# Nanobody edits at the surface of a Phytophthora cactorum protein

Target, an integrase zinc-binding domain-containing protein from Phytophthora cactorum (possibly a single domain of it): MAYRNDESLASLVRFLTAGKEAKSEWLSPRQRSRLHRYEWQDGLLYYRVEPHEPLRVVVPNDEDLKFDILQEAHDAPSSGHLGREKTFLSVSQAFWWTHMYKWVTLYVKTCETCQR

Starting nanobody (VHH): QVQLQESGGGLVQAGGSLRLSCAASGTISSISLMGWYRQAPGKEREFVATILSPRFINYADSVKGRFTISRDNAKNTVYLQMNSLKPEDTAVYYCAVLDLLGGGTYYWGQGTQVTVSS

Co-folded model of the target and the binder:
Amino acid sequence: MAYRNDESLASLVRFLTAGKEAKSEWLSPRQRSRLHRYEWQDGLLYYRVEPHEPLRVVVPNDEDLKFDILQEAHDAPSSGHLGREKTFLSVSQAFWWTHMYKWVTLYVKTCETCQR
Amino acid sequence: QVQLQESGGGLVQAGGSLRLSCAASGTISSISLMGWYRQAPGKEREFVATILSPRFINYADSVKGRFTISRDNAKNTVYLQMNSLKPEDTAVYYCAVLDLLGGGTYYWGQGTQVTVSS
Repeated sequence: MAYRNDESLASLVRFLTAGKEAKSEWLSPRQRSRLHRYEWQDGLLYYRVEPHEPLRVVVPNDEDLKFDILQEAHDAPSSGHLGREKTFLSVSQAFWWTHMYKWVTLYVKTCETCQR
Repeated sequence: QVQLQESGGGLVQAGGSLRLSCAASGTISSISLMGWYRQAPGKEREFVATILSPRFINYADSVKGRFTISRDNAKNTVYLQMNSLKPEDTAVYYCAVLDLLGGGTYYWGQGTQVTVSS
């Protein structure tokens, strides 16, 4: 399972996939208060910022995967090396991970330096 | 729009192998989520496998260790290598693409029949 190496995500997936066997004590109070934001669908964990917004794929704790996503969103010919804010908007429409804005900022800053 | 065409289905004896292919026409990003679903007669469609990248792959528990999903972004093609096939794997297999950067639209293929005889 893609989320196995992140204990917090693994606990959440366990709860969401257990059906009638799910027990609230598997989750911390913080996880329980945010549970309504998560969905498990077809082997993937999704996150919802607001009830009316599209779901975002929760990215597991894998730095190479996060780098690949940022590279596609920023460097691809169709993307055109957008600035930090537009790159963040593009990635955040489809994906979610902790400290995502910081990750985008670092990636774009590094790329801008190379283009100078 | 994206159009999907599956191939590689057929009849195989239990314990055998098949490799499914699904070619996408149109433009998709290299980080689109590609996957396989299946539907047996009288049952609801179920998730089989999805791939975003070689490091972001998910399988249904029923196929782990027997099936391997992969993709070739240069050919816009996703593959499903199915080994150690069982009669319960008999189904129509559907290719799907979720265009994550394009607003989350699902595209579906027409399906290919896989029949595993005992």

The target site combined a helical stretch bearing Asp64, Leu65, Asp68, Ile69 and Glu72 with strands and loops carrying Asp42, Gly43, Leu44, Tyr46, Val57, Asp62 and Phe95. Initially, the binder's CDR1 lay against target Glu72, CDR2 reached Leu44, Asp62 and Leu65, CDR3 touched Val57 and Phe95, and the framework met Asp42. Residues are numbered sequentially along each chain, without an antibody numbering scheme.

All structures and binding outcomes here were computed, not measured. Every edit was made in the binder, and each design was built on and compared with the best design so far.

## CDR2 and the neighbouring loops

In design 1, Arg55→Glu brought a large predicted loss in affinity relative to the starting nanobody. Arg55, in CDR2, had rested against target Asp62, and the variant could not be docked reliably. A carboxylate was probably repelled by this acidic patch.

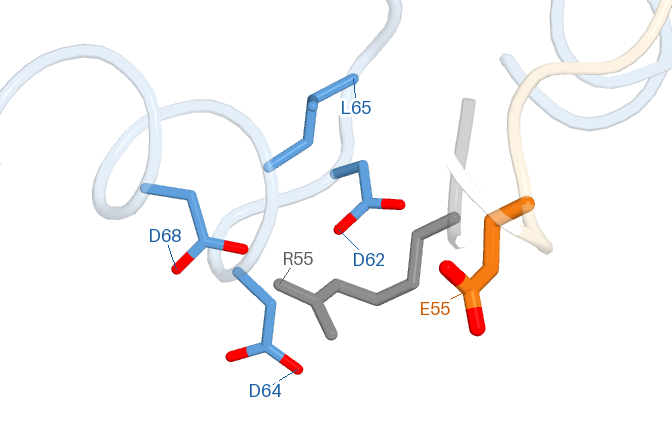
Arg55→Glu near target Asp62, Asp64, Leu65 and Asp68, with the old side chain gray, the new one orange and target residues blue. These views use one predicted model apiece and draw its polar contacts as dashes; some don't hold up in repeat predictions, and the text doesn't count them.

Design 2 combined Ile31→Phe, Phe56→Gly, Asn58→Arg and Leu100→Phe, and the computed verdict was strongly detrimental. No dependable pose emerged. Glycine removed a ring that had contacted target Tyr3, Leu44, Val57 and Leu65, among others. The remaining edits added bulk where the binder had met target Ile69, Gly43 and Val57. Any of these could have contributed.

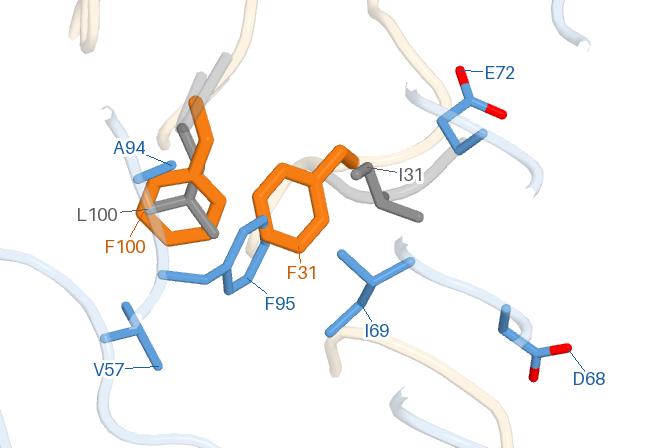
Ile31→Phe and Leu100→Phe, laid onto the earlier design's pose, with target Val57, Ile69, Glu72 and Phe95.

In design 3, Phe56→Leu with Tyr106→Arg was predicted to favor binding. Leu56 covered less surface than the ring but still lay against target Tyr3, Leu44 and Leu65. In CDR3, Tyr106 had only grazed target Asp42 and Tyr46, and Arg106 found no lasting partner in this model. Binder Arg55 gained a salt bridge to target Asp64. Neither edit could be credited alone, and both were carried forward.

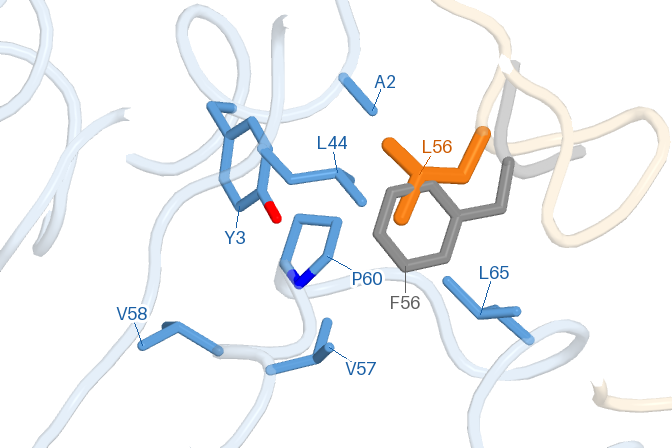
Phe56→Leu among target Tyr3, Leu44, Val57, Pro60 and Leu65.

## The helical face and its borders

After Ile31→Arg, Leu33→Pro, Ser53→Arg and Leu98→Met, design 4 showed a predicted gain in affinity. The pose shifted. In CDR1, Ile31 had leaned on target Asp68, Ile69, Glu72 and Phe95, whereas Arg31 formed a salt bridge with Glu72, hydrogen-bonded to Ser90 and lay along Ala94 and Phe95. In CDR2, Ser53 had scarcely reached target Leu65, but Arg53 rested on it and paired with Asp68 and Glu72.

Pro33 kept the contact with target Leu44, and Met98 added one with Tyr46, although binder Leu100 left target Val57 and Phe95. Matching positive charges to an acidic helix plausibly helped, but the edits were not separated. This became the best design so far.

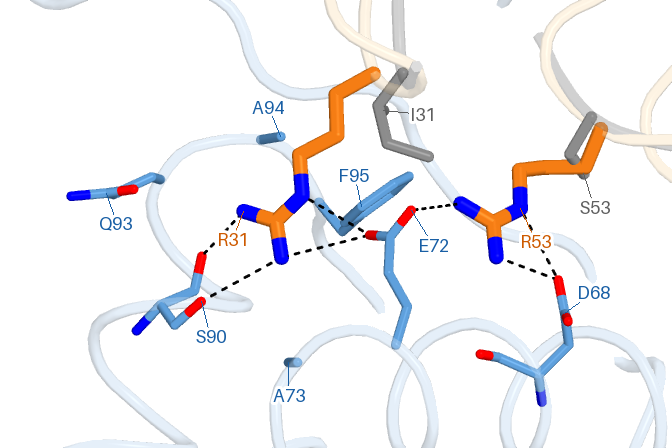
Ile31→Arg and Ser53→Arg near target Asp68, Glu72, Ser90 and Phe95, with the old binder laid onto the new pose.

For Arg31→Ser with Thr50→Arg, in design 5, the computed effect was severely detrimental. Ser31 touched only target Phe95, giving up the bonds to Glu72 and Ser90. Thr50 had sat against target Gly43 and Leu44, and Arg50 stayed on Leu44 while hydrogen-bonding to the Asp42 and Gly43 backbone. These bonds, and new CDR3 backbone bonds, apparently did not offset the losses.

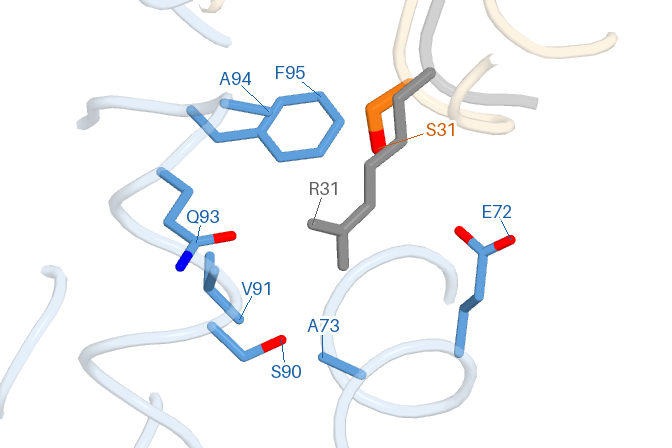
Arg31→Ser beside target Glu72, Ser90, Ala94 and Phe95.

In design 6, Arg55→Gln, Ile57→Thr, Asn58→Arg and Leu101→Val together strongly disfavored modelled binding. The pose moved, and neutral Gln55 kept target Leu65 but lost the salt bridges to Asp62 and Asp64. Arg58 lacked the hydrogen bond that Asn58 had made to the target Gly43 backbone. Thr57 lost a faint contact with the target's N-terminus, and Val101 left target Gln93. The damage could not be assigned to a single edit.

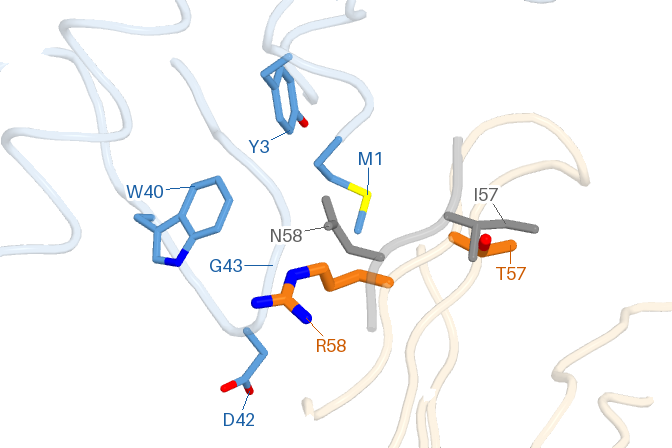
Asn58→Arg and Ile57→Thr with target Met1, Tyr3, Trp40, Asp42 and Gly43.

With Pro33→Gln and Arg53→Asn, design 7 lost predicted affinity. Gln33 exchanged packing on target Leu44 for a hydrogen bond to Tyr46. Asn53, short and uncharged, only brushed target Leu65 and Ile69. The missing salt bridges to Asp68 and Glu72 were a likely cost.

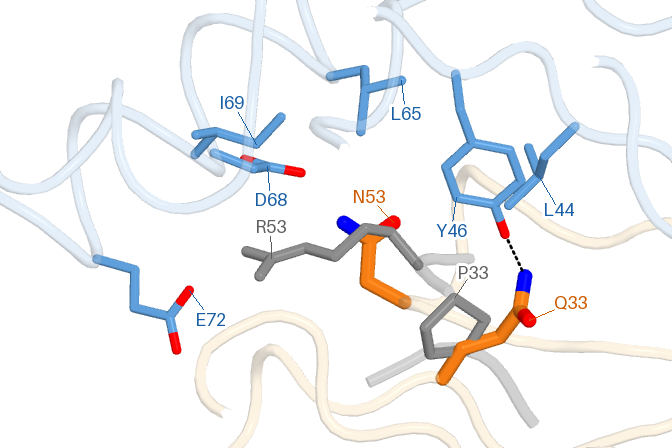
Arg53→Asn and Pro33→Gln with target Leu44, Tyr46, Leu65, Asp68 and Glu72.

Design 8 paired Arg55→Val with Leu101→Val and was computed to be detrimental. Val55 retained target Leu65 without the salt bridges to Asp62 and Asp64, while Val101 kept only a marginal contact with target Gln93 and Ala94. Together with the glutamate and glutamine variants, this suggested that position 55 benefited from a positive charge.

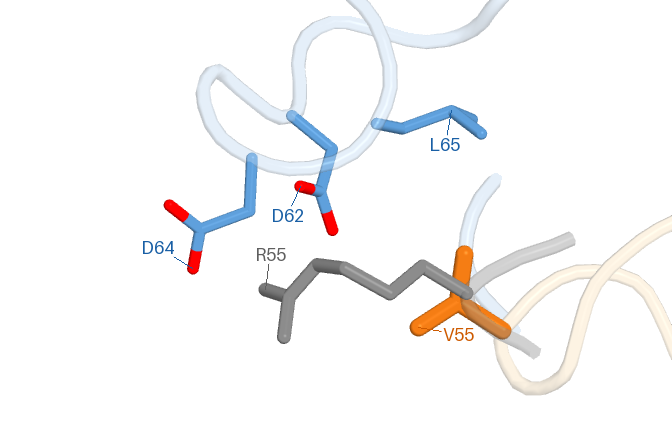
Arg55→Val beside target Asp62, Asp64 and Leu65.

## CDR3, CDR2 and the target strands

In design 9, Leu56→Phe with Arg106→Glu was predicted to disfavor binding heavily. No credible complex was obtained. In design 4, still the best design so far, Leu56 sat among target Tyr3, Leu44, Pro60 and Leu65, and Arg106 had acquired a hydrogen bond to Gln41 and a salt bridge to Asp42. Glutamate would probably repel Asp42, though the restored ring may also have mattered.

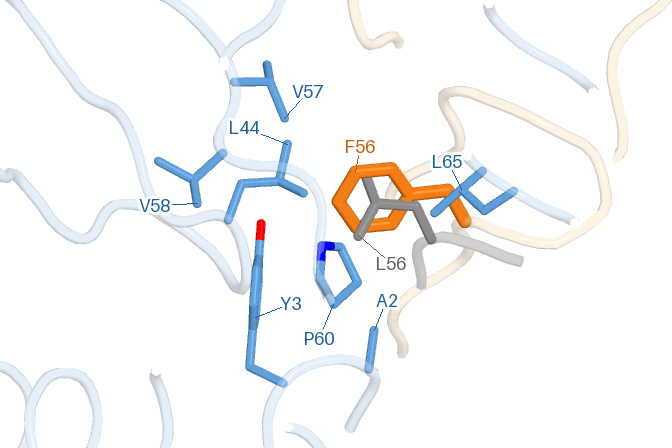
Leu56→Phe with target Tyr3, Leu44, Val57, Pro60 and Leu65.

After Leu101→Trp alone, design 10 showed a drop in predicted affinity. Leu101 had rested on target Gln93, whereas the indole lay on Pro54. Binder Leu100 gained a backbone hydrogen bond with target Leu55, and binder Thr50 lost target Gly43. This mixture did not clearly explain the result.

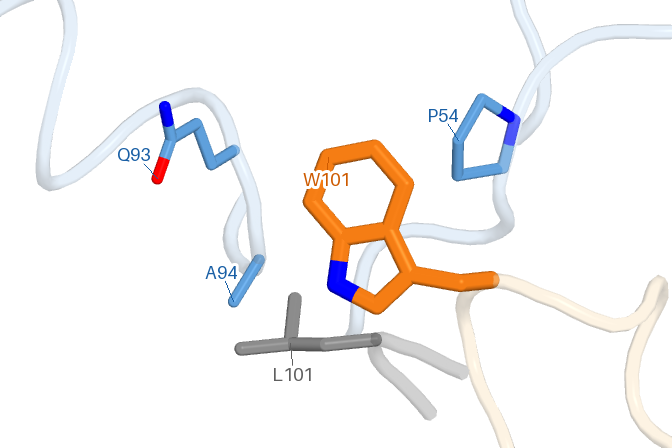
Leu101→Trp near target Pro54, Gln93 and Ala94.

The computed verdict on design 11, Asn58→Val with Leu100→Phe, was markedly detrimental. Val58 still touched target Gly43 but no longer hydrogen-bonded to its backbone. Phe100 kept the leucine's contacts with target Tyr46 and Leu55, and traded Ala94 for Val57. Either the lost bond or the added bulk may have been responsible.

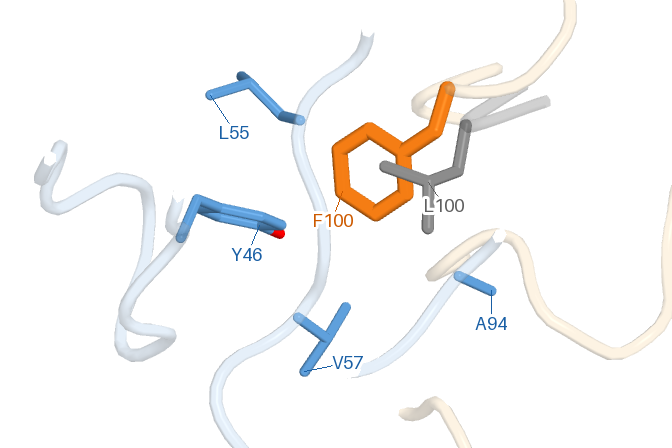
Leu100→Phe among target Tyr46, Leu55, Val57 and Ala94.

In design 12, Thr50→Glu, Arg53→Ala, Leu56→Ile and Leu101→Val were expected to impair binding severely. The binder could not be placed with confidence. Alanine removed the charge that had paired with target Asp68 and Glu72, and Glu50 put an acid near target Asp42, both plausible penalties. The two hydrophobic edits also reshaped side chains that had met target Leu44 and Gln93.

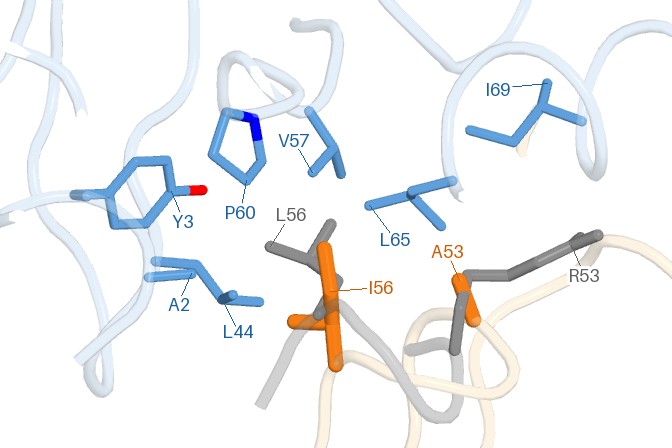
Leu56→Ile and Arg53→Ala with target Tyr3, Leu44, Pro60, Leu65 and Ile69.

## The surface around target Gly43 and Leu44

After Asn58→Ser, design 13 gained predicted affinity. Like asparagine, serine touched target Gly43 and hydrogen-bonded to its backbone, and binder Leu100 now also reached target Val57. The smaller polar side chain may have allowed a closer fit, although the contacts changed little. The edit was carried forward.

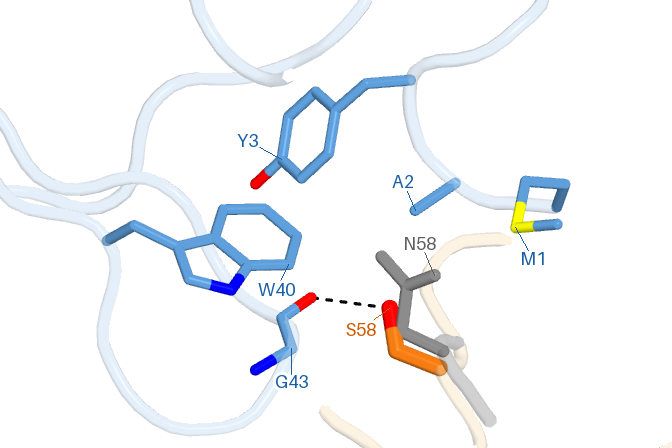
Asn58→Ser near target Ala2, Tyr3, Trp40 and Gly43.

Design 14, Ser58→Phe with Leu100→Asp, was computed to be highly detrimental. Phe58 lay against target Trp40 and Gly43 but lost the hydrogen bond. Asp100 abandoned target Tyr46, Leu55, Val57 and Ala94, a largely nonpolar patch presumably ill suited to a carboxylate. Its CDR3 neighbours Met98 and Leu101 also lost their contacts.

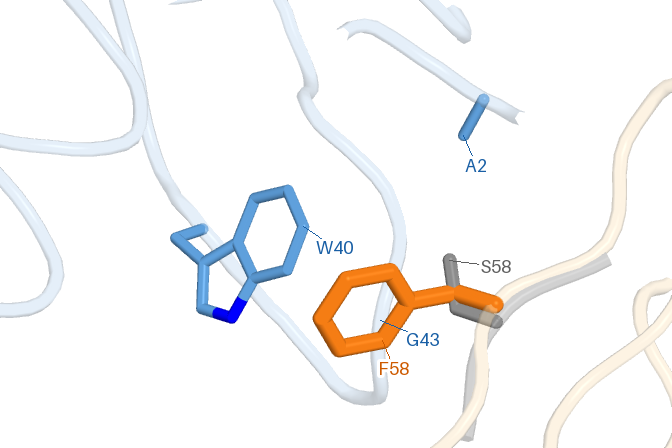
Ser58→Phe beside target Ala2, Trp40 and Gly43.

In design 15, Leu56→Ile alone strongly disfavored predicted binding. Ile56 kept target Pro60 and Leu65 but lost Leu44. The salt bridge to target Asp68 passed from binder Arg53 to Arg55, and binder Leu100 slipped off target Val57. As the two side chains are isomers, branching close to the backbone probably spoiled the fit.

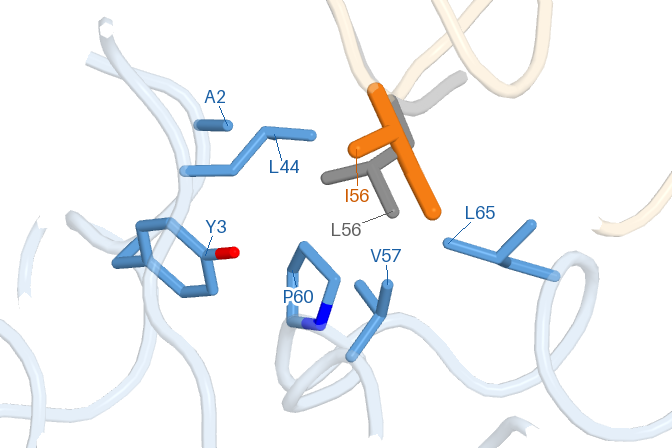
Leu56→Ile among target Tyr3, Leu44, Val57, Pro60 and Leu65.

With Leu56→Phe alone, design 16 fell in predicted affinity. The ring kept the leucine's partners and added target Ala2, Tyr3, Val57 and Val59. However, binder Leu52, Arg55 and Leu100 lost target Val57, Leu65 and Leu55, respectively. The larger side chain seemed to gain contacts at its neighbours' expense.

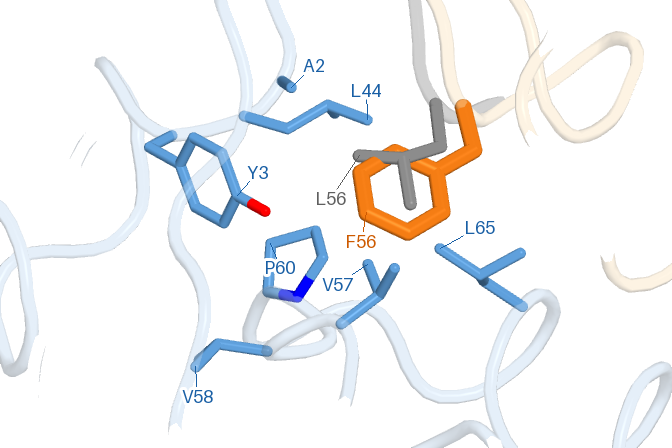
Leu56→Phe surrounded by target Ala2, Tyr3, Leu44, Val57, Pro60 and Leu65.

## The interface as a whole

Design 13 was the best overall, with a confidently modelled interface and far better predicted binding than the starting nanobody. It carried Ile31→Arg, Leu33→Pro, Ser53→Arg, Phe56→Leu, Asn58→Ser, Leu98→Met and Tyr106→Arg.

Final sequence: QVQLQESGGGLVQAGGSLRLSCAASGTISSRSPMGWYRQAPGKEREFVATILRPRLISYADSVKGRFTISRDNAKNTVYLQMNSLKPEDTAVYYCAVMDLLGGGTRYWGQGTQVTVSS

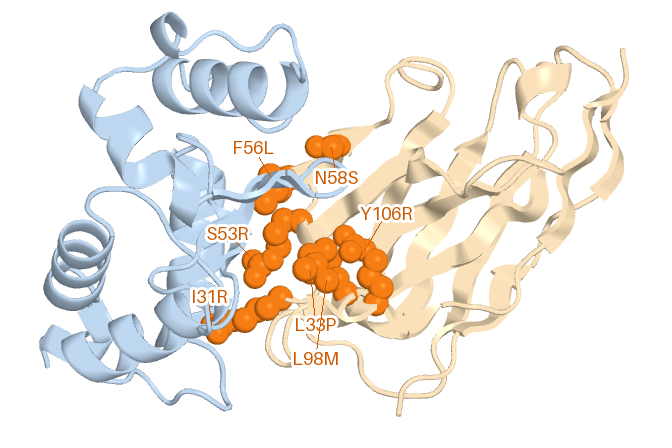
The whole final complex, with the target pale blue, the binder pale orange and side chains that differ from the start shown as orange spheres.

The predictions favored long, positive side chains facing the target's acids. Binder Arg31 met Glu72, Arg53 met Asp68 and Glu72, Arg55 met the Asp62 and Asp64 patch, and Arg106 met Asp42. Of these positions, only 55 was edited alone.

They also favored nonpolar side chains of moderate size: leucine at binder position 56 against target Leu44, Pro60 and Leu65, at 100 against Tyr46, Leu55 and Val57, and at 101 against Gln93. Position 58 did best with a small hydrogen-bonding residue beside the target Gly43 backbone.

The changes to avoid, on these predictions, were an acid at binder position 55, isoleucine or phenylalanine at 56, and tryptophan at 101. Combined edits also argued against removing the arginines, placing acids at 50, 100 or 106, and putting large or nonpolar residues at 58.